Target, DUF5625 domain-containing protein (Morganellaceae): MKVLQAHERFKNWRNIIIFMSCTLLMACSKYIDIYKPIDVSKSGQSVKFDFEISKEGNYQFALLFDTGDDYDEMKRRFKLFGSIYESGVKSPVSLRLVRNGQIFFDEKINAGGYGWGRAFYYGEKFINTAAREIKTLELPPGGYSAVITTLEDVPAFNGIESFVEFTYYDPKI

Starting binder, an antibody Fv of VH and VL: VH: EVQLQQSGAELVKPGASVKLSCTASGFTSTSYSIHWVKQRPEKGLEWIGRIYLSSGSTKYDPKFQDKATITADTSSNTAYLQLSSLTSEDTAVYYCAGTYYGLFLYWGQGTTLTVSS VL: DIQMTQSPASLSASVGETVTITCRASGNIFFNLAWYQQKQGKSPQLLVYNAFLLADGVPSRFSGSGSGTQYSLKINSLQPEDFGSYYCQHDYSSPVTFGGGTKLEIK

Folding the sequences together gives this model.
């Protein structure tokens, strides 16, 4: 009995430590970073992904647009995406979030406005992008399914590689 | 037209506290923040911190964390910078700046603070 | 924290000259860089944002460039009103930091 109780206590204690260590590492070192390619130049394009929120906080959906590597093309694309003075060419999308099997958020959003710099790895490819907000939301803990769908053809974005980004929100300033 | 009007010059003794103000007008109904920037002669511009007027949310440069307190009164669209335990190193011009997406588009006229015995 | 290193600290030039001011970030700021002009006795004013976009009312003789950690402000054909101090600033993350400034003086 004492040996069996010590073994079961050791197993439970080890599992608790492993769980707590993983939780602390995730909370301290890594936030959600999800990137999905989407062709925002064409209507009816969709991306769907699932995620878990363990810690309530603010999270952001954004559109990322490849800037290219050429300075003049980068200037052209940043002006196309928008500035602090102009919304640029809009990216009409819908965003639907289902939390624990129930609709949590379901809106049409005319994404536009100020673009900022963002870079990330997609696979092994390092990509420089200009970003614009879709929506920032306070998300309680739970299991989520997100669907983002383009609502209109936007020919101005033809040939520009683009992505949906979902991340923990750390306000730019 | 957006304008930021700052309080007048201050002359204070070492060890005292001071509270500077910045009143905003002309902002539209979008969310915005008021930032405080210190400028000493030959030291350039130093960001102190900022407040979102709508929520009261603040962030600070760590080197000002124990020196500065930023508050706001949303009913008057006024942000405040309180500086405590004043020393000669706090003698500077203090600017408030209004942002849109992190860019300092709008600047107050500056408030000169002199800390002198 | 990302630190901005600006050079030169001071610069003398004549009207009509072209000058370049540089700014280096201690980490990648992904074009999240602004340039400000401060004329003597005045508040700073935004010149350039997103490293290369001009603020409203800024003459086209001003241009910004760069990527990653290296950025520049170029002023073509200097005018008398261009003399003053220039600061770079990143807005990539908190805390915001400014470069040390460049004092541009008439020769």
């Amino acid at each position: 009995m004492k040996v069996l109780q010590a073994h079961e206590r050791f197993k439970n204690w080890r599992n608790i430590i492993i769980f707590m260590s993983c939780t602390l590492l995730m909370a301290c070192s890594k936030y959600i970073d999800i990137y999905k390619p989407i062709d925002v130049s064409k209507s009816g394009q969709s991306v769907k992904f699932d995620f878990e929120i363990s810690k309530e906080g603010n999270y952001q959906f954004a559109l990322l647009f490849d800037t290219g590597d050429d300075y003049d093309e980068m200037k052209r694309r940043f002006k196309l995406f928008g500035s602090i003075y102009e919304s640029g060419v809009k990216s009409p999308v819908s965003l639907r979030l289902v939390r624990n099997g129930q609709i949590f958020f379901d809106e049409k959003i005319n994404a536009g406005g100020y673009g900022w710099g963002r870079a990330f790895y997609y696979g092994e490819k390092f990509i420089n992008t200009a970003a614009r907000e879709i929506k920032t939301l306070e998300l309680p803990p739970g299991g989520y399914s997100a669907v983002i769908t383009t609502l209109e053809d936007v020919p101005a974005f033809n040939g520009i590689e683009s992505f949906v980004e979902f991340t923990y929100y750390d306000p730019k300033i | 037209e957006v304008q930021l009007q700052q309080s007048g010059a201050e002359l204070v003794k070492p060890g005292a506290s001071v509270k500077l103000s910045c009143t905003a007008s002309g902002f539209t109904s979008t969310s915005y923040s008021i930032h405080w920037v210190k400028q000493r002669p030959e030291k350039g511009l130093e960001w102190i911190g900022r407040i979102y007027l709508s929520s009261g949310s603040t962030k600070y440069d760590p080197k000002f964390q124990d020196k500065a307190t930023i508050t706001a009164d949303t009913s008057s669209n006024t942000a405040y910078l309180q500086l405590s335990s004043l020393t000669s190193e706090d003698t500077a011009v203090y600017y408030c700046a209004g942002t849109y997406y992190g860019l300092f588009l709008y600047w107050g006229q500056g408030t000169t603070l002199t800390v002198s015995s | 924290d990302i630190q901005m290193t600006q050079s030169p600290a001071s610069l003398s030039a004549s009207v009509g000259e072209t000058v370049t001011i540089t700014c280096r970030a201690s980490g990648n700021i992904f074009f999240n860089l602004a340039w400000y002009q401060q004329k003597q006795g005045k508040s700073p004013q935004l010149l350039v944002y997103n490293a290369f976009l001009l603020a409203d009312g800024v003459p086209s003789r001003f241009s910004g460039s760069g990527s990653g950690t290296q950025y520049s402000l170029k002023i073509n054909s200097l005018q008398p009103e261009d003399f003053g101090s220039y600061y770079c600033q990143h807005d990539y993350s908190s805390p915001v930091t400014f470069g040390g400034g460049t004092k541009l003086e008439i020769k």

Residues are numbered sequentially along each chain shown. Those marked VH or VL belong to the binder; the rest belong to the target. Every structure and outcome below comes from a model, not a measurement, so real binding could turn out differently.

The site has three parts. A helix offers Y71, M74, K75 and F78. Strands and a nearby loop offer Y114, G115, W116, G117, R118, A119, F126 and N128. The C-terminal stretch runs from Y169 to I173. In the starting design, VL F52 lies on the helix, while VL Y49, VL N50 and the CDR-H3 side chains VH Y101 and VH L103 gather around Y114, three of them also near I84 or F78. VH H35, VH R50 and VL D91 pack on I173, and VH K59 forms a salt bridge with D170. This design is the first template; each step changes the best design so far.

### Step 1: CDR-L1, L2 and L3

VL F30->N/F52->Q/D56->T/D91->F is predicted to leave a weaker binder, so the template stands. In CDR-L1, N30 keeps A119 and gains hydrogen bonds to the backbone of R118 and T129. In CDR-L2, Q52 keeps only F78 of the four helix residues F52 covered, and T56 loses D56's backbone hydrogen bond to Y85. In CDR-L3, F91 still packs on I173. Polar Q52 probably suits the greasy helix face less well than an aromatic ring, though the mutations are not separated.

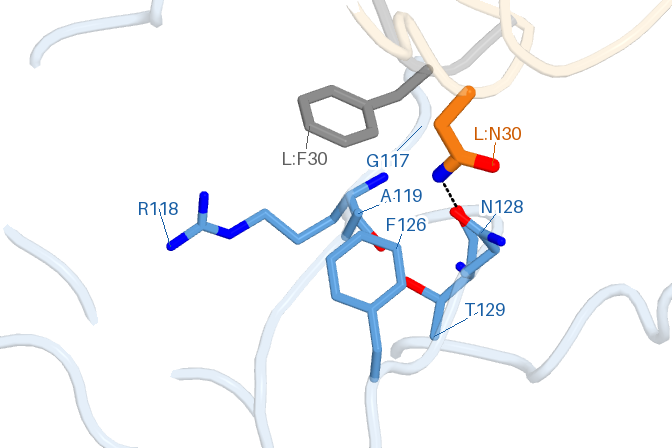
VL F30->N, old side chain gray and new one orange, beside the target's R118, A119, N128 and T129 in blue. These views use one predicted model apiece and draw its polar contacts as dashes; some don't hold up in repeat predictions, and the text doesn't count them.

### Step 2: both chains, CDRs H1, H3, L1 and L2

For binding to the target, VH H35->R/Y101->F with VL N32->K/F52->L is predicted to be harmful, and the template stays. R35 keeps I173 and adds a hydrogen bond to its backbone; F101 keeps Y114 and adds G115. In VL, K32 loses N32's hydrogen bond to the backbone of G117 and packs on W116 instead, while L52 keeps Y71 and M74 but loses K75 and F78. The smaller, non-aromatic L52 may cover the helix less well.

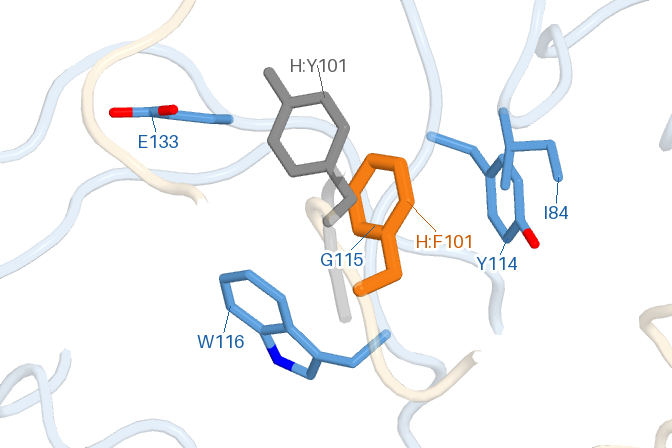
VH Y101->F beside the target's Y114, G115 and W116.

### Step 3: CDR-H3 and the VL surface beside it

With VH Y100->Q and VL Y49->L/N50->I/D56->T, predicted affinity for the target falls sharply. The template is kept. Before the change, Y100 and Y49 pack on I84, Y49 and N50 pack on Y114, N50 also hydrogen-bonds to Y114 and to the backbone of G115, and D56 holds Y85. The model finds no settled placement for the variant, so no new contacts can be compared. Losing two aromatic rings and a polar partner together may be too much for this region.

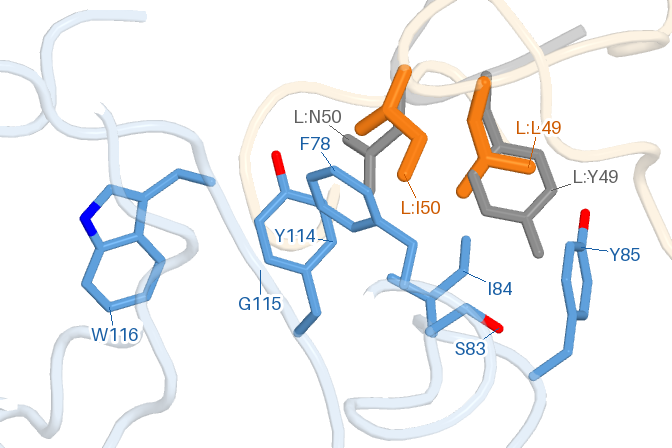
VL N50->I/Y49->L beside the target's F78, I84, Y85 and Y114.

### Step 4: CDRs H3, L1 and L3

In the VH L103->V, VL F30->G/D91->T variant, recognition of the target is predicted to be better. All three mutations carry forward in a new template. V103 keeps Y114 but loses I84; G30 gives up A119 and only grazes N128; T91 merely brushes I173. Elsewhere, VL N28 now packs on F126 and VL S94 hydrogen-bonds to the backbone of K172, while VL N32 and N50 lose hydrogen bonds. All three new side chains are smaller, which may let the loops settle differently, but the contacts do not show which one matters.

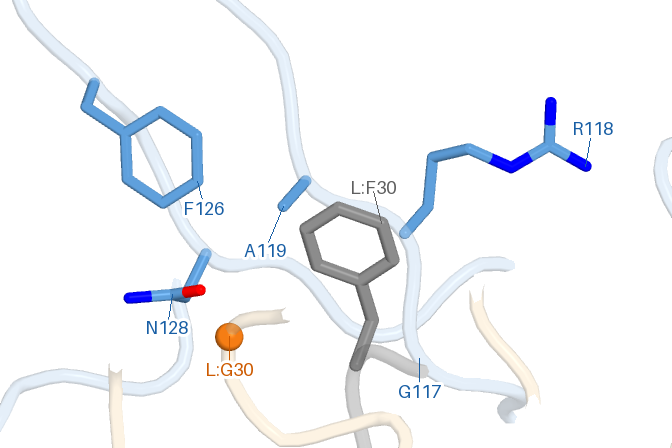
VL F30->G beside the target's A119, F126 and N128.

### Step 5: CDRs H3, L1 and L2

The VH L105->R, VL F31->E/L53->I variant is predicted to be a far weaker binder than the template, which remains in place. R105 still packs on I84 and Y85 and adds a hydrogen bond to the backbone of I84. I53 still packs on F78. E31 swaps F31's packing on M74 and N128 for a hydrogen bond to N128. A charged side chain is a poor match for M74, which may contribute, but the three effects cannot be separated.

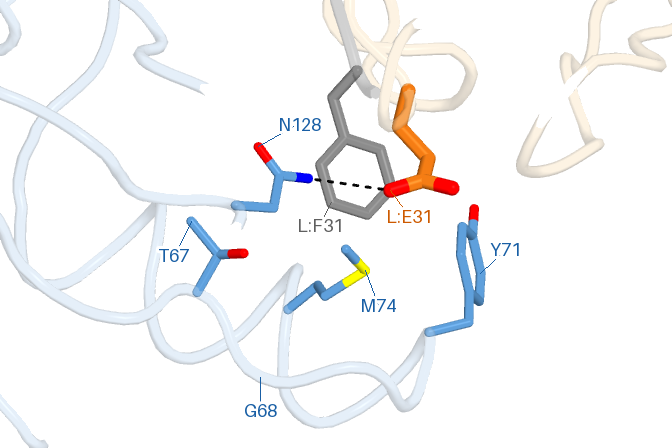
VL F31->E beside the target's M74 and N128.

### Step 6: four VL positions

VL G30->F/F31->L/Y49->H/S94->K is built from the template. Toward the target, it is predicted to be much the weaker binder, and nothing carries forward. F30 regains A119 and adds F126. L31 keeps M74 but loses N128, and H49 keeps I84 but loses Y85 and Y114. K94 trades its hydrogen bonds with K172 for a salt bridge with D170. The smaller, more polar ring of H49 may fill its pocket less well, though any of the four could be costly.

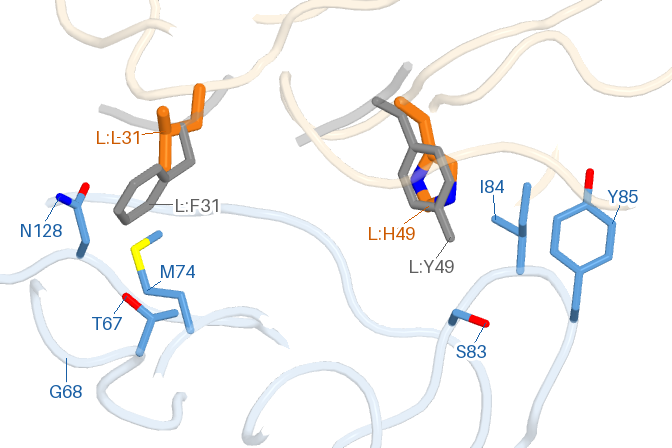
VL F31->L/Y49->H beside the target's M74, N128, I84 and Y85.

### Step 7: CDRs H2, H3 and L2

VH Y52->K/V103->Y with VL A55->Y is predicted to leave a much weaker binder, so the template holds. In CDR-H2, Y52 packs on P171 and hydrogen-bonds to the backbone of I173; K52 has only a hydrogen bond to Y169. Y103 loses V103's packing on Y114 and finds no lasting partner, whereas Y55 gains packing on I84 and Y85. Replacing the aromatic Y52 with a flexible charged chain may weaken the hold on the C-terminal stretch.

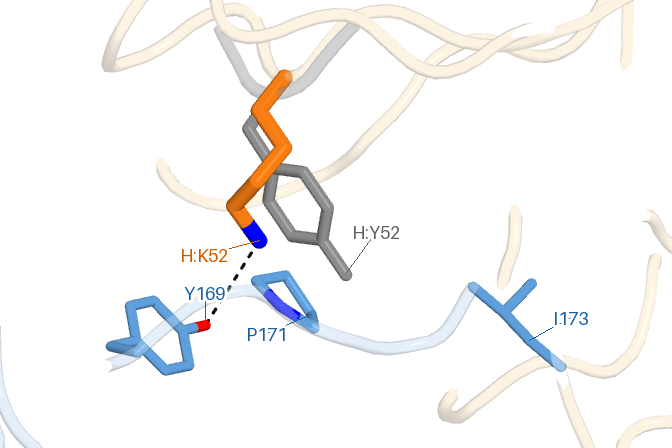
VH Y52->K beside the target's Y169, P171 and I173.

### Step 8: three tyrosines

For binding to the target, VH Y100->K with VL Y49->R/Y92->E is predicted to be severely harmful. The template is unchanged. In it, Y100 packs on Y114, Y49 packs on I84, Y85 and Y114, and Y92 in CDR-L3 grazes A119, K172 and I173. The variant has no dependable placement, so its contacts cannot be read. Each mutation swaps an aromatic ring for a charge, a likely poor exchange where the neighbors are largely hydrophobic or aromatic.

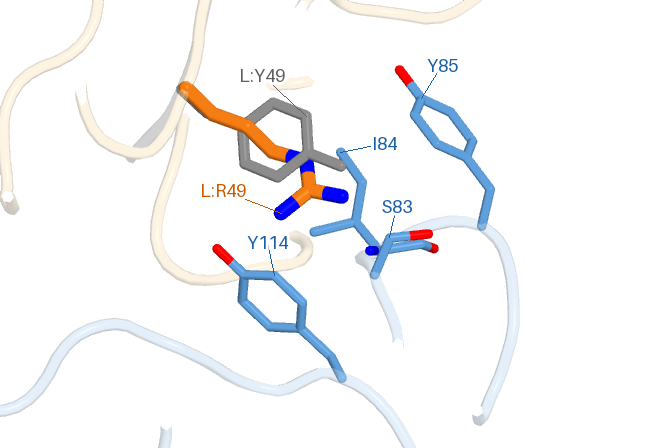
VL Y49->R, laid onto the earlier design's pose, beside the target's S83, I84, Y85 and Y114.

### Step 9: CDR-H3 and VL Y49

With VH G102->R/L105->I and VL Y49->T, predicted affinity for the target drops a long way, and the template stays. R102 gains packing on W116 and I173, where G102 only grazed I173. I105 keeps I84 but loses Y85. T49 loses all of Y49's packing on I84, Y85 and Y114. The small T49 probably leaves that pocket underfilled, although the other mutations may add to the loss.

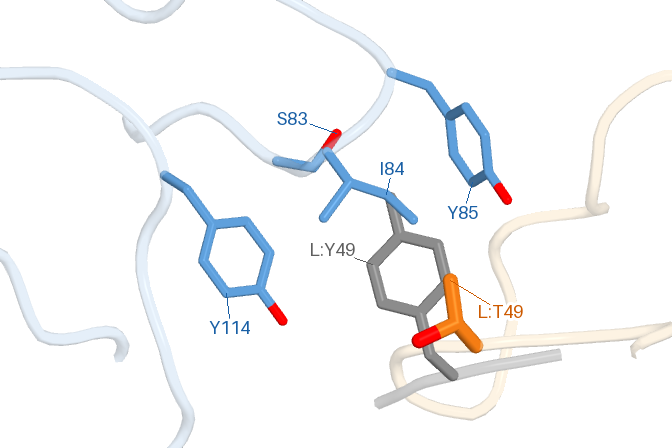
VL Y49->T beside the target's I84, Y85 and Y114.

### Step 10: VL Y49, N50 and F52

In the VL Y49->F/N50->R/F52->Y variant, recognition of the target is predicted to be far poorer. The template is retained. F49 keeps I84 and Y85, adds S83 and loses Y114. R50 packs on F78, and Y52 keeps M74, K75 and F78 while adding Y71. These contacts do not explain so large a drop. The bulk and charge of R50 may be part of it, but no single mutation is isolated.

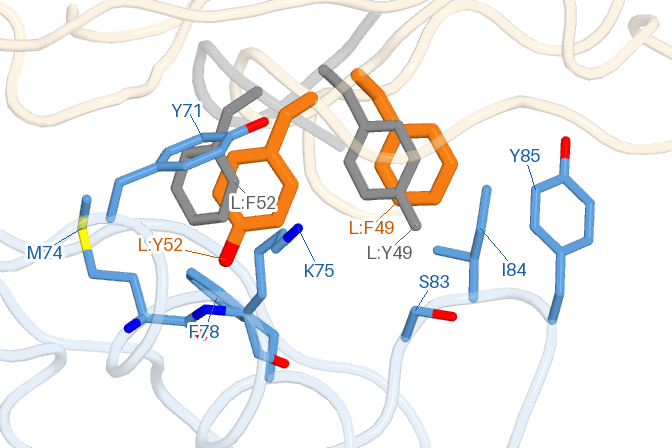
VL F52->Y/Y49->F beside the target's Y71, M74, F78, I84 and Y85.

### Step 11: VH G102

The VH G102->Q variant is predicted to be no different from the template in binding, so the mutation is not carried forward. At the tip of CDR-H3, G102 only grazes I173. Q102 packs on both W116 and I173, and VL T91 now packs on I173 too. The longer side chain evidently fits, yet its extra contacts bring no predicted gain by themselves.

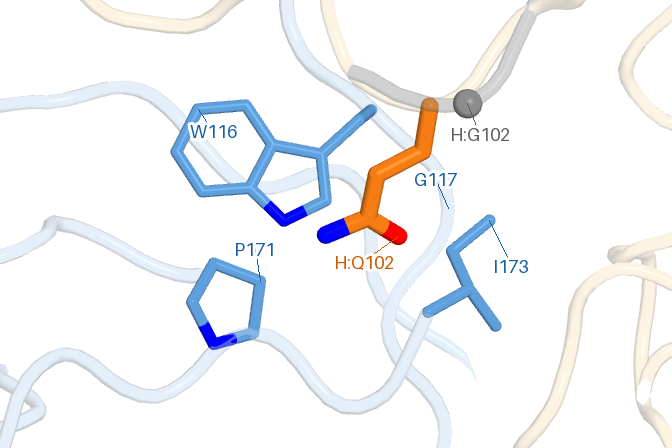
VH G102->Q beside the target's W116 and I173.

### Step 12: VL L53

VL L53->F is built from the same template. Toward the target, it is predicted to be neither stronger nor weaker, and the template remains. In CDR-L2, L53 packs on F78; F53 keeps that contact and adds K75. The aromatic ring is tolerated against the helix, but the added packing does not improve the prediction in this setting.

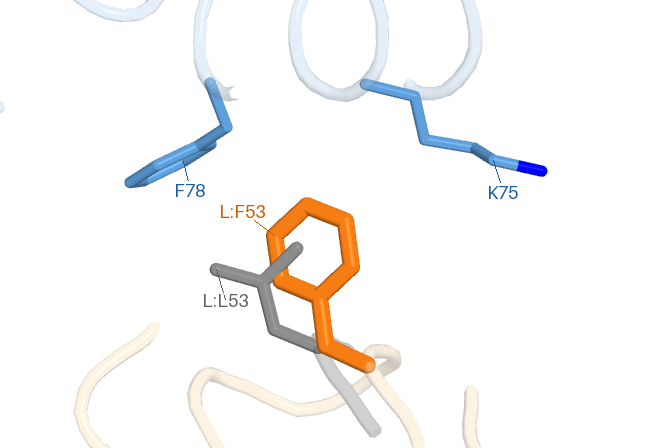
VL L53->F beside the target's K75 and F78.

### Step 13: CDRs H1, H3 and L1

VH S31->N/G102->Q/F104->L with VL N32->E is predicted to leave a stronger binder. All four mutations carry forward in the new template. Q102 packs on W116 and I173 and hydrogen-bonds to Y169; L104 gains I173; N31 has no lasting contact. E32 keeps G117, hydrogen-bonds to the backbone of A119 and forms a salt bridge with K172. That pairing of opposite charges may help. Since G102->Q alone made no difference, the gain needs something more, but which partner supplies it is unresolved.

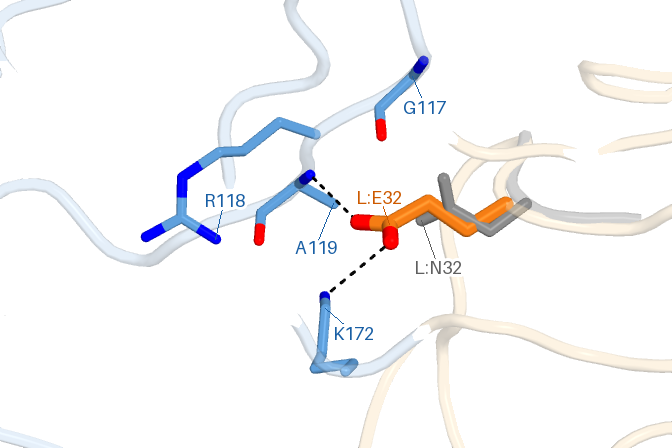
VL N32->E beside the target's G117, A119 and K172.

### Step 14: VH Y52 and three VL positions

For binding to the target, VH Y52->E with VL E32->L/F52->Y/S93->R is predicted to be harmful, leaving the template in place. E52 loses Y52's packing on Y169 and P171. L32 keeps G117 and adds R118, but loses the hydrogen bond to A119 and the salt bridge with K172. Y52 in VL trades F78 for Y71, and R93 packs on K172. Removing the negative charge opposite K172 is a plausible cost, not an isolated one.

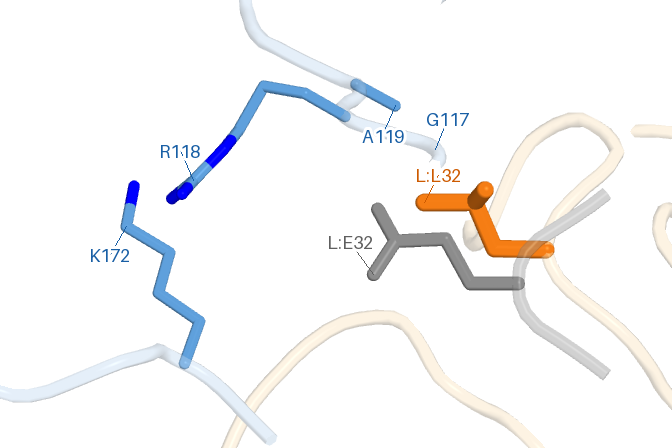
VL E32->L beside the target's G117, R118, A119 and K172.

### Step 15: VL L53 again

With VL L53->F, predicted affinity for the target rises, and F53 enters the new template. L53 packs only on F78; F53 spreads over Y71, M74, K75 and F78. Nearby, VL F31 gains R118 and a backbone hydrogen bond to N128. The same mutation was neutral in step 12, where it reached only K75 and F78. Its value therefore appears to depend on the surrounding design, and the broader aromatic packing may be why it helps here.

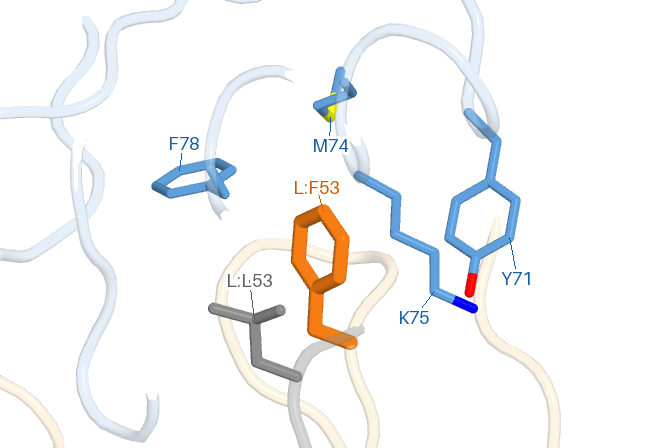
VL L53->F beside the target's Y71, M74, K75 and F78.

### Step 16: CDR-L1 and L2

In the VL I29->V/F52->W/A55->G variant, recognition of the target is predicted to be far poorer, and the template stays. V29 loses I29's light touch on A119 and F126. W52 keeps Y71 and M74, and G55 still just meets Y85. F31, though unmutated, loses G117, R118 and its backbone hydrogen bond to N128. The larger W52 may disturb its neighbors, but the contacts cannot assign the loss.

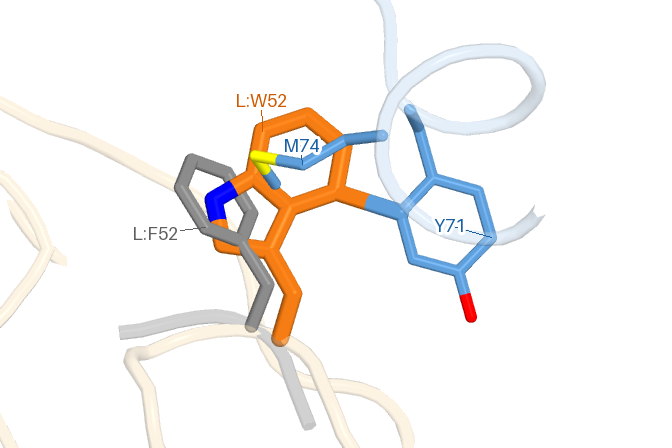
VL F52->W beside the target's Y71 and M74.

### Step 17: CDRs H3, L1 and L3

The VH Q102->S, VL E32->N/T91->Y variant is predicted to be a far weaker binder than the template, which is kept. S102 holds I173 but loses W116. N32 packs on G117 and loses its links to R118, A119 and K172, including the salt bridge. Y91 packs on I173, as T91 did. Losing the charge pairing with K172 may matter, though three mutations share the result.

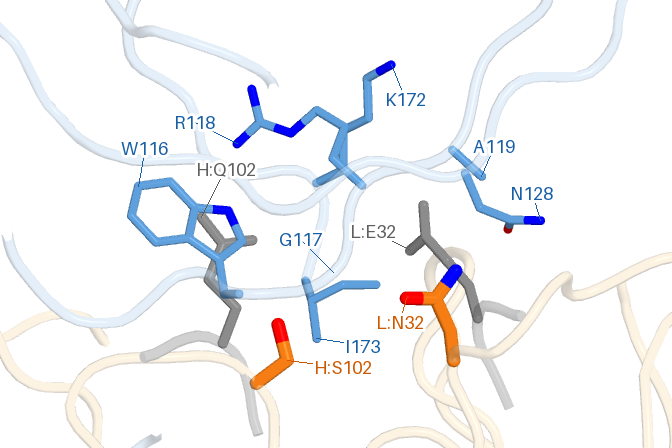
VL E32->N and VH Q102->S beside the target's W116, A119, K172 and I173.

### The design that stands

The best design is the one from step 15, predicted to bind far better than the start: VH: EVQLQQSGAELVKPGASVKLSCTASGFTSTNYSIHWVKQRPEKGLEWIGRIYLSSGSTKYDPKFQDKATITADTSSNTAYLQLSSLTSEDTAVYYCAGTYYQVLLYWGQGTTLTVSS VL: DIQMTQSPASLSASVGETVTITCRASGNIGFELAWYQQKQGKSPQLLVYNAFFLADGVPSRFSGSGSGTQYSLKINSLQPEDFGSYYCQHTYSSPVTFGGGTKLEIK

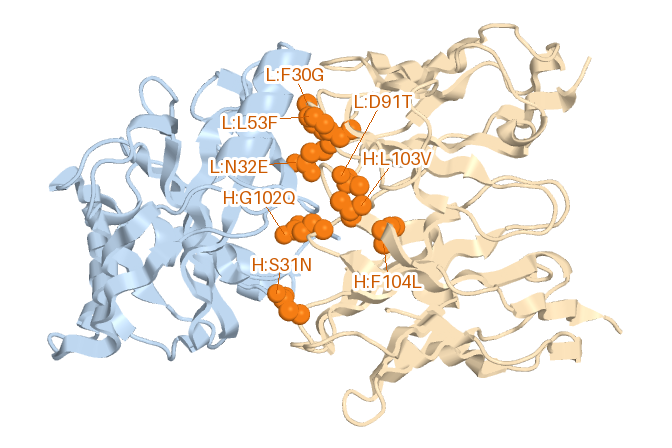
The whole final complex, target pale blue and binder pale orange, with side chains that differ from the start as orange spheres.

### What this target wants from a binder

The predictions favor aromatic side chains against the helix. VL F52 and F53 cover Y71 and M74, with F53 reaching K75 and F78, and VL F31 joins them at M74 and F78. Every replacement tried at F52 (Q, L, Y, W) came in a weaker variant, as did E and L at F31, always alongside other mutations. F at position 53 is the clearest single gain, but only in the later template.

Around I84 and Y85, the predictions favor keeping VL Y49 and VH Y100. Every variant that changed either was far weaker, although none tested it alone. VL D56 also deserves caution: its backbone holds Y85, and both variants with T56 were weaker.

Near K172, an acidic VL E32 looks well matched. K, L and N at this position all appeared in weaker variants, again in company. At the C-terminal stretch, VH Y52 packs on Y169 and P171, and both charged replacements, K and E, came with losses. VH R50 and K59 suit the acidic D170. VH Q102 is acceptable but gives no gain alone, and small residues at VL 30 and 91 sit in the best design while bulkier ones there came with losses.

Avoid trading the buried aromatics for charged or small side chains, and do not count contacts as proof: several variants gained some and were still predicted to bind worse.